The target is the deazaflavin-dependent nitroreductase from Mycobacteriaceae.

Target sequence: MTELNDPAGFHANVMTQIRETGGADGFFAQFDMLILHTVGAKSGESRQNPMAYQPGEDGGEFYVFASNNGRDTSSAWYHNALAHPEKVSVEIGGDHYPVTVRDVVGEERDRIYARQAERFENFAEYERKTTRVIPVLGLTRVD

Starting minibinder sequence: MTREEELESLLDLTSMAAVRYIKKNATVTPKEEKRLKELIFDSDQISKLLVKALAEAESVDHDILLFAQEILKYIRQ

This is the structural model for those sequences.
Amino acid sequence: MTELNDPAGFHANVMTQIRETGGADGFFAQFDMLILHTVGAKSGESRQNPMAYQPGEDGGEFYVFASNNGRDTSSAWYHNALAHPEKVSVEIGGDHYPVTVRDVVGEERDRIYARQAERFENFAEYERKTTRVIPVLGLTRVD
Amino acid sequence: MTREEELESLLDLTSMAAVRYIKKNATVTPKEEKRLKELIFDSDQISKLLVKALAEAESVDHDILLFAQEILKYIRQ
């Protein structure tokens, strides 16, 4: 049972639901879900972040978006992933595996972001609001 | 993880779900739609609505439903 006014409890419950159902139930059934594992850029401590991902066109690389709800700074997990890219892994569909991390830039980033903004109004509104370029990370399974 | 990092991680995901729910299940006026778009930009305000929803919910899906209801109430004020 999540304690009232407790974001940590809610975060843990979201993780449990993704792990147990693959995101197949409830509100998350409409998304492609993963849990991103990073280590803190300064602390080195393990971090786990649930998020939706965008499958790649050719099936090898998939994408996550450091939108931080449209704020002017990128999400902490983005900085963590770039600081320690060799420590990044994902949980998808009951599998947990390491990934390579690619900071997607330029026209390629713009195409991938535009596809996300077509799928989710929030991302269209974020790009209109923010003055920064919202980063996109390309993730590819190792092995 | 800090409370802020946990909230950051969740806010995009939950707001994506809640906004889509509202668009599918409620009728909003043009004025309310404009307010919804403004709320999406306002990370401080939208996070307050999420925290309020968490205070009452017993499951992830119930939390997201209550969050959608708080958003709808907010844009209709």

All structures and effects here were computed by comparing predicted interfaces, and none was measured.

The first variant was A17G+D63H. In the starting binder, A17 in helix 1 rested against target F27 and F31, and D63 in helix 4 lay against target F10. With both mutations on the binder, predicted affinity decreased relative to the start, so neither was kept. H63 still met target F10, but G17 only grazed its two phenylalanines. Binder L13 also lost target F31, binder Y21 lost target F27, and binder D12 lost a hydrogen bond to the backbone of target N68. Glycine may have loosened both the packing and helix 1, although the two mutations were not tested separately.

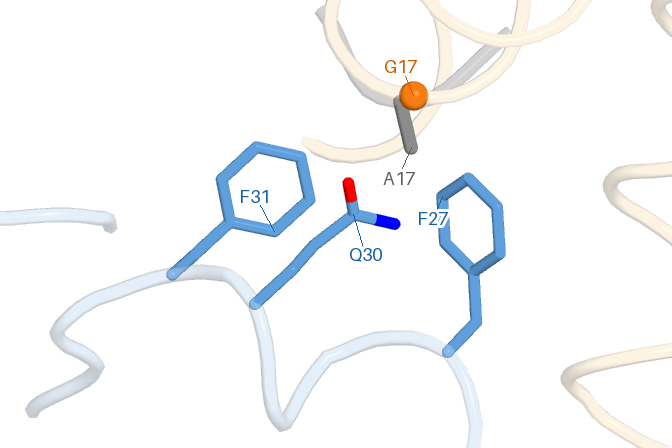
A17G beside target F27, Q30 and F31, with the old side chain in gray, the new one in orange and target residues in blue. The close-ups each come from a single predicted structure, whose polar contacts are dashed; only those that persist from model to model count as bonds in the text.

F41T changed a helix 2 residue that lay against target E125, R128 and K129 and made a backbone hydrogen bond to K129. For predicted binding to the target, the mutation was highly beneficial, and this became the best design so far. T41 kept the hydrogen bond and the contacts with target E125 and K129, while exchanging R128 for Y126. The smaller side chain probably fitted this stretch of the target better than a bulky ring did.

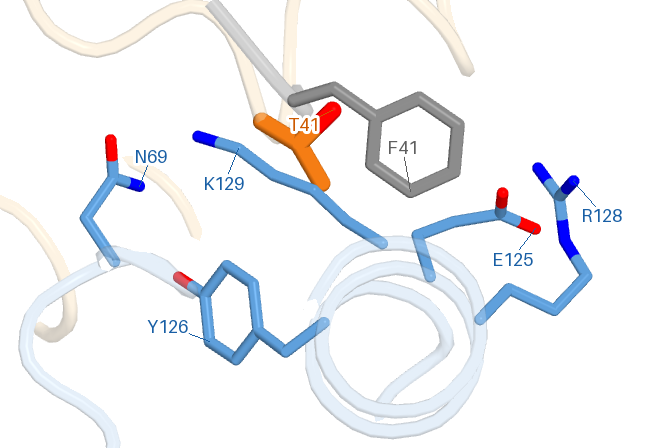
F41T with target E125, Y126, R128 and K129.

On that background, V60Q replaced a helix 4 valine that touched target F10, N13, V14, Q17 and F28. The mutant was expected to bind about as well as the best design so far, and it was not kept. Q60 retained target F10 and hydrogen-bonded to Q17 but gave up the rest, while binder L10 and L54 both reached target P7. The new interactions may have roughly paid for the lost packing.

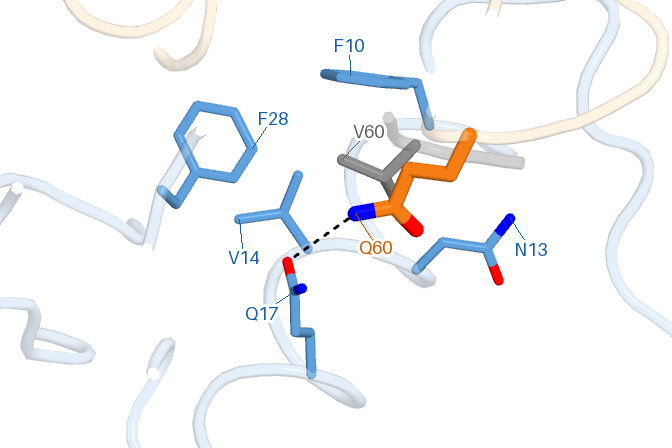
V60Q among target F10, N13, V14, Q17 and F28.

L13F enlarged a helix 1 residue nestled among target F28, F31, M33 and P50. Modelled affinity held after this change, and the leucine stayed. F13 kept target F28, F31 and M33 and swapped P50 for V14. Nearby, binder E8 and S9 gained hydrogen bonds to the target backbone at A76 and P50, respectively, while binder D12 lost the one at N69. This hydrophobic patch seemed able to accommodate a ring, but with no net reward.

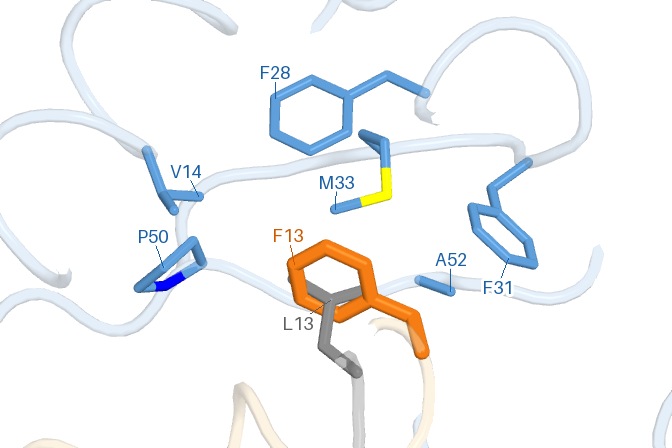
L13F surrounded by target V14, F28, F31, M33 and P50.

L11D put an acid in helix 1, in place of a leucine that leaned on target N69. Given this mutation, the variant was expected to fall far short of the best design so far, and it was dropped. D11 made only glancing contact with target N69 and R71, and binder R3 lost target P7. No salt bridge formed despite the nearby arginine. Aspartate is a poorer helix former than leucine, and here it sat close to binder E8 and D12, so charge crowding may have added to the cost of the lost packing.

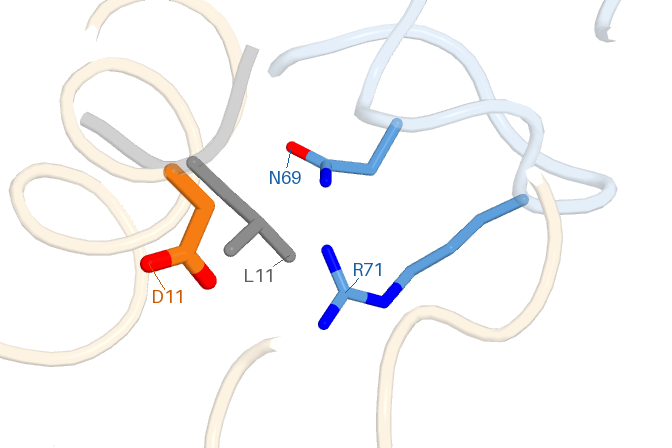
L11D next to target N69 and R71.

A57P altered the binder loop between helices 3 and 4, where alanine just brushed target L4. The prediction suggested that it rendered the binder far less potent than the best design so far, and it was rejected. The variant could not be placed reliably on the target, so there were no new contacts to interpret. Because the alanine touched so little, a backbone effect seemed likelier than lost packing: proline restricts backbone angles and may have distorted the turn.

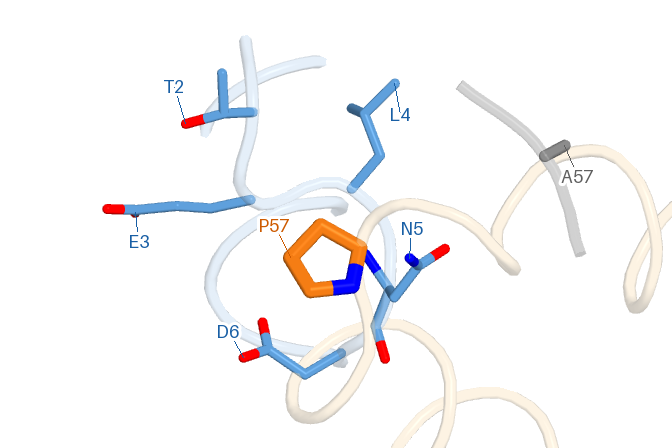
A57P laid onto the earlier design's pose, near target L4, N5 and D6.

L10A trimmed a helix 1 leucine that contacted target F10, H11, V14 and P50. With this mutation on the binder, computed affinity roughly matched that of the best design so far, which stayed in place. A10 touched only target F10, and binder M1 picked up target H11. The contacts did not explain why losing so much packing cost so little.

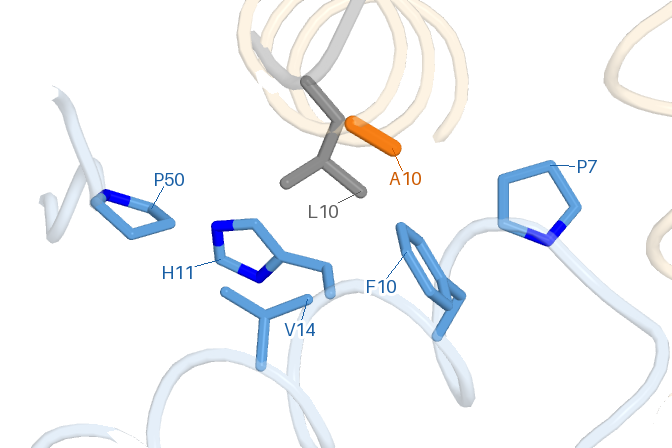
L10A facing target P7, F10, H11, V14 and P50.

S59V changed a binder loop residue just before helix 4 that had no consistent contact with the target. For predicted binding, it was inconsequential, and serine was retained. V59 found no regular partner either. Binder L54 gained target P7 and binder V60 lost target Q17. A more hydrophobic side chain presumably offered little where it had no target surface to cover.

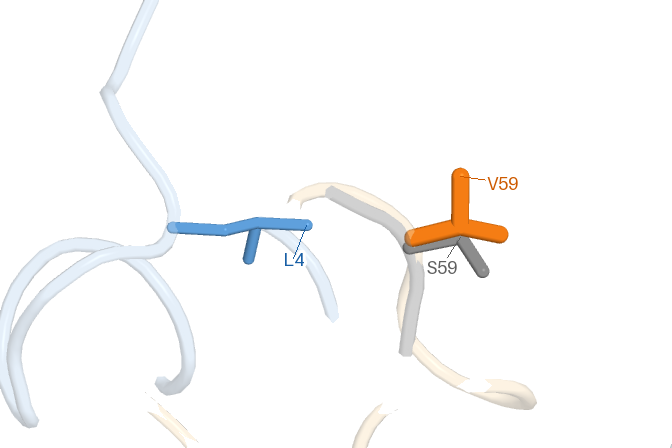
S59V shown with target L4.

S43Y replaced a helix 3 serine that hydrogen-bonded to target N69 and R71 and sat against R71. The mutant was predicted to bind far less avidly than the best design so far and was discarded. No dependable bound arrangement emerged. Tyrosine also has a hydroxyl, but carries it much farther from the backbone, so it probably could not reproduce the serine's bonds and may have crowded the target loop.

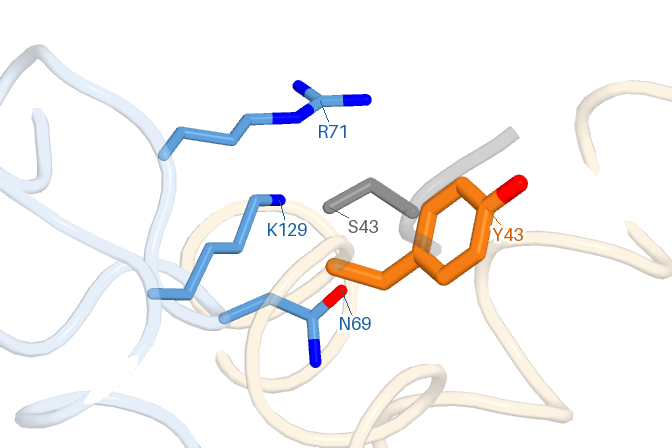
S43Y overlaid on the earlier design's pose, with target N69, R71 and K129.

D12K reversed a charge in helix 1. The aspartate hydrogen-bonded to target S67 and Y126 and to the backbone of N68 and N69, and it also rested against Y126. As a result of the mutation, predicted affinity decreased sharply from that of the best design so far, so D12 stayed. The modelled complex was too uncertain to yield contacts. A short carboxylate can accept hydrogen bonds from several directions, whereas lysine is a long donor, and the swap likely dismantled that network.

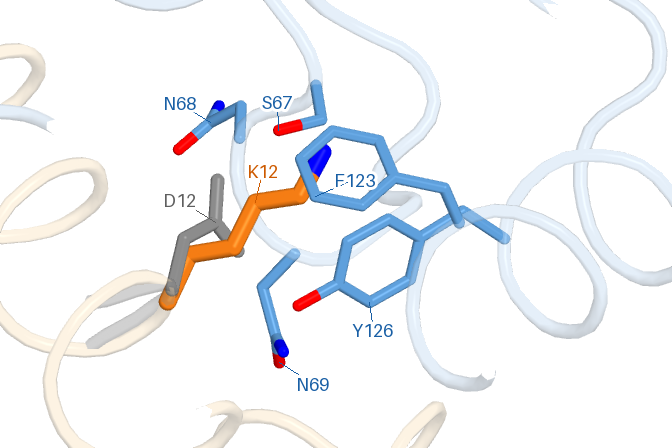
D12K placed on the earlier design's pose, among target S67, N68, N69 and Y126.

I64T put a smaller, polar residue in helix 4, where isoleucine pressed against target F27 and F28. Given I64T, the variant was expected to fall well below the best design so far, and it was set aside. Its position on the target could not be assigned with confidence. Threonine keeps isoleucine's branching but has less hydrocarbon and adds a hydroxyl, which probably made it a poor partner for two aromatic rings.

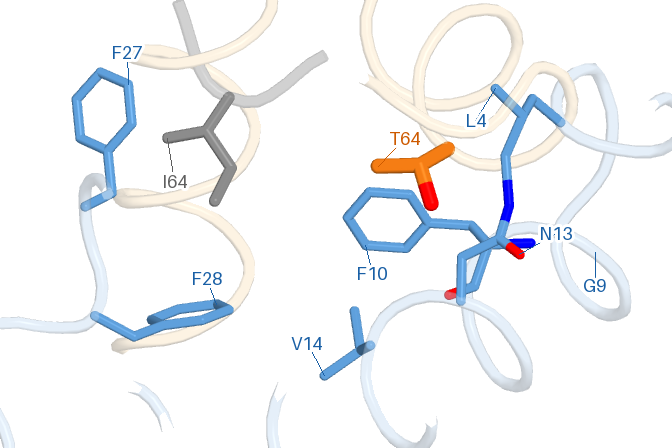
I64T superimposed on the earlier design's pose, near target F10, V14, F27 and F28.

L13I+L54I exchanged two binder leucines for their isomer. L13 in helix 1 touched target F28, F31, M33 and P50, and L54 in helix 3 touched target F10. The pair was predicted to render the binder more potent, and it joined F41T in the best design so far. I13 traded target F31 for M51, while I54 kept target F10 and added D6 and P7. Binder E4 also gained a salt bridge to target R71, and binder M1 reached target H11. Moving the branch point may have improved the fit at either site or both, so neither mutation could be credited alone.

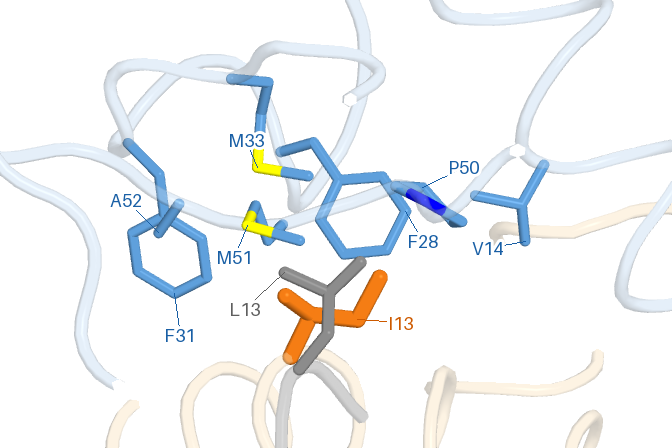
L13I with target F28, F31, M33, P50 and M51.

D63G removed the helix 4 side chain that lay against target F10. With this mutation on the binder, predicted affinity increased over the best design so far, and it was carried forward. G63 hardly reached target F10, but the backbones of binder I54, A55 and A57 all gained hydrogen bonds to target N5. Binder E6 lost target H11, and binder T14 lost target F10. Removing a carboxylate from beside an aromatic ring may have relieved a poor contact and made room for the target's N-terminal segment to settle against the binder.

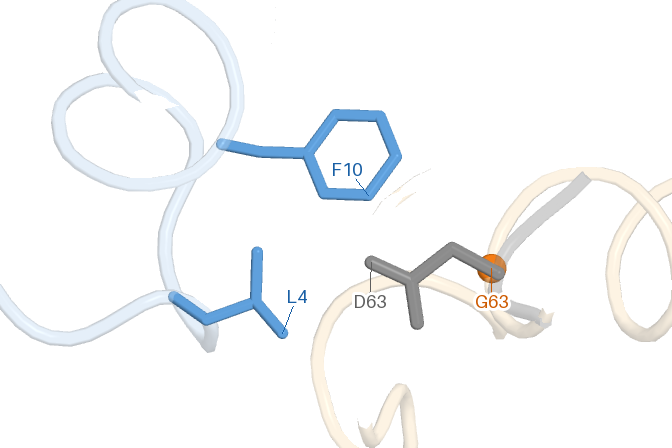
D63G beside target L4 and F10.

D61N neutralized a helix 4 aspartate that touched target G26 and F27 and hydrogen-bonded to target Q17 and the F27 backbone. For modelled binding, the change made little difference against the best design so far, and it was not adopted. N61 lost the bond to target Q17 but kept the other contacts, and binder E6 regained target H11. Shape and the ability to bond to the backbone seemed to matter more here than charge.

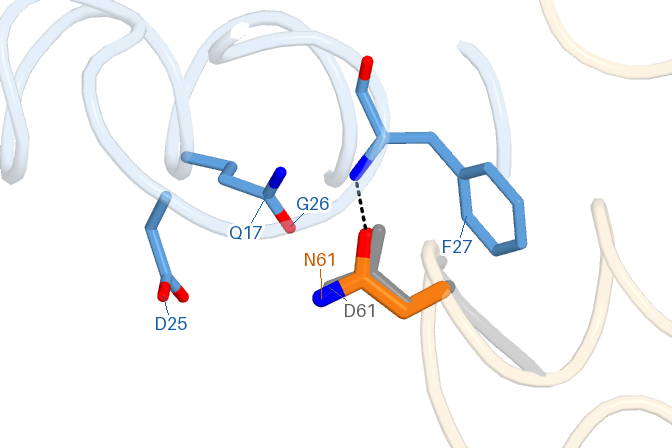
D61N near target Q17, D25, G26 and F27.

A17S added a hydroxyl to the helix 1 alanine that sat against target F27 and F31. The mutant was expected to bind much as the best design so far did, so alanine remained. S17 kept only target F27, while binder V60 gained target F28. Binder D12 lost its bond to the target N69 backbone, and binder D61 lost its bond to target Q17. Serine was probably small enough to fit, though its hydroxyl found no hydrogen-bonding partner on the target.

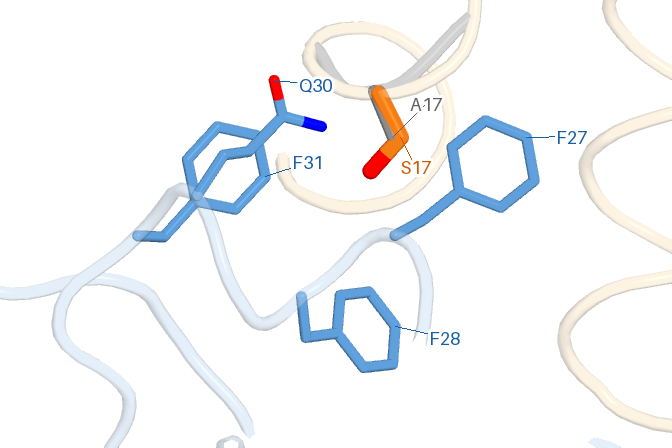
A17S facing target F27, F28, Q30 and F31.

L11P substituted the helix 1 leucine that rested on target N69. As a result, computed affinity decreased relative to the best design so far, and the mutation was not kept. P11 still touched target N69, but contacts shifted at the binder's N terminus: M1 lost target H11 and R47, R3 lost target P7, and E5 gained target R47 and A76 plus a hydrogen bond to target N80. Proline cannot donate a helical backbone hydrogen bond, so it may have bent or frayed this part of the helix.

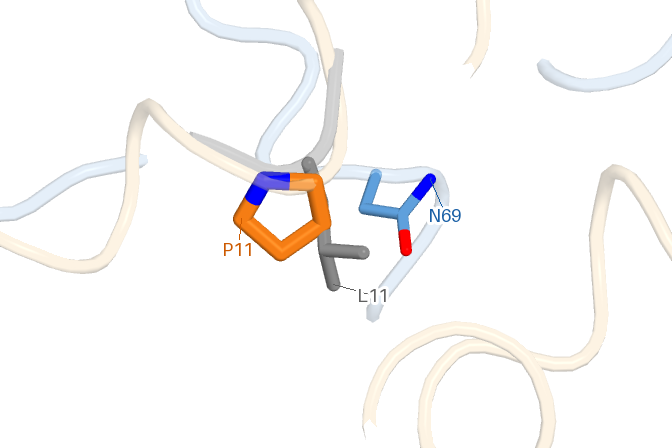
L11P next to target N69.

The best design overall was L13I+F41T+L54I+D63G. It was predicted to bind far better than the start, with a confidently modelled interface.

Final sequence: MTREEELESLLDITSMAAVRYIKKNATVTPKEEKRLKELITDSDQISKLLVKAIAEAESVDHGILLFAQEILKYIRQ

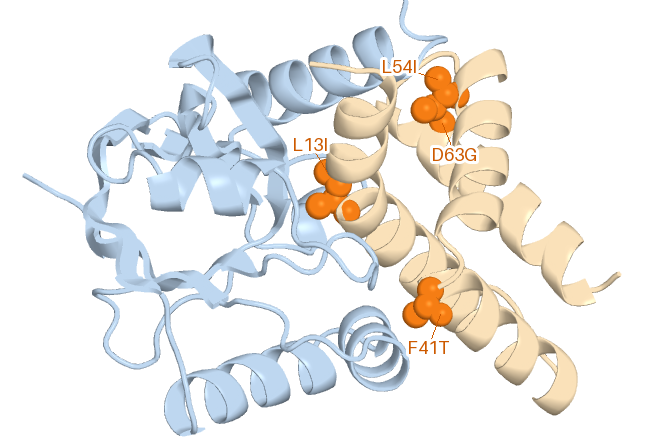
The whole final complex, with the target in pale blue, the binder in pale orange and the side chains that differ from the start as orange spheres.

Taken together, the predictions favored a binder that combined short polar side chains at the target loop around S67, N69 and R71 with hydrophobic cover for target F27, F28 and M33. On the polar side, they favored aspartate at binder position 12 and serine at 43, supported by leucine at 11. On the hydrophobic side, they favored isoleucine at binder position 64, a nonpolar residue at 13 and a small one, alanine or serine, at 17. Isoleucines at 13 and 54 helped as a pair. Smaller residues did better at two other binder sites, with threonine at 41 against target E125, Y126 and K129, and glycine at 63 near target F10.

Binder positions 10, 59, 60 and 61 tolerated the mutations tried without gaining from them. The changes to avoid on the binder, according to the predictions, were a positive charge at 12, a bulky ring at 43, a smaller polar residue at 64, an acid at 11, proline at 11 or 57, and the combination A17G+D63H.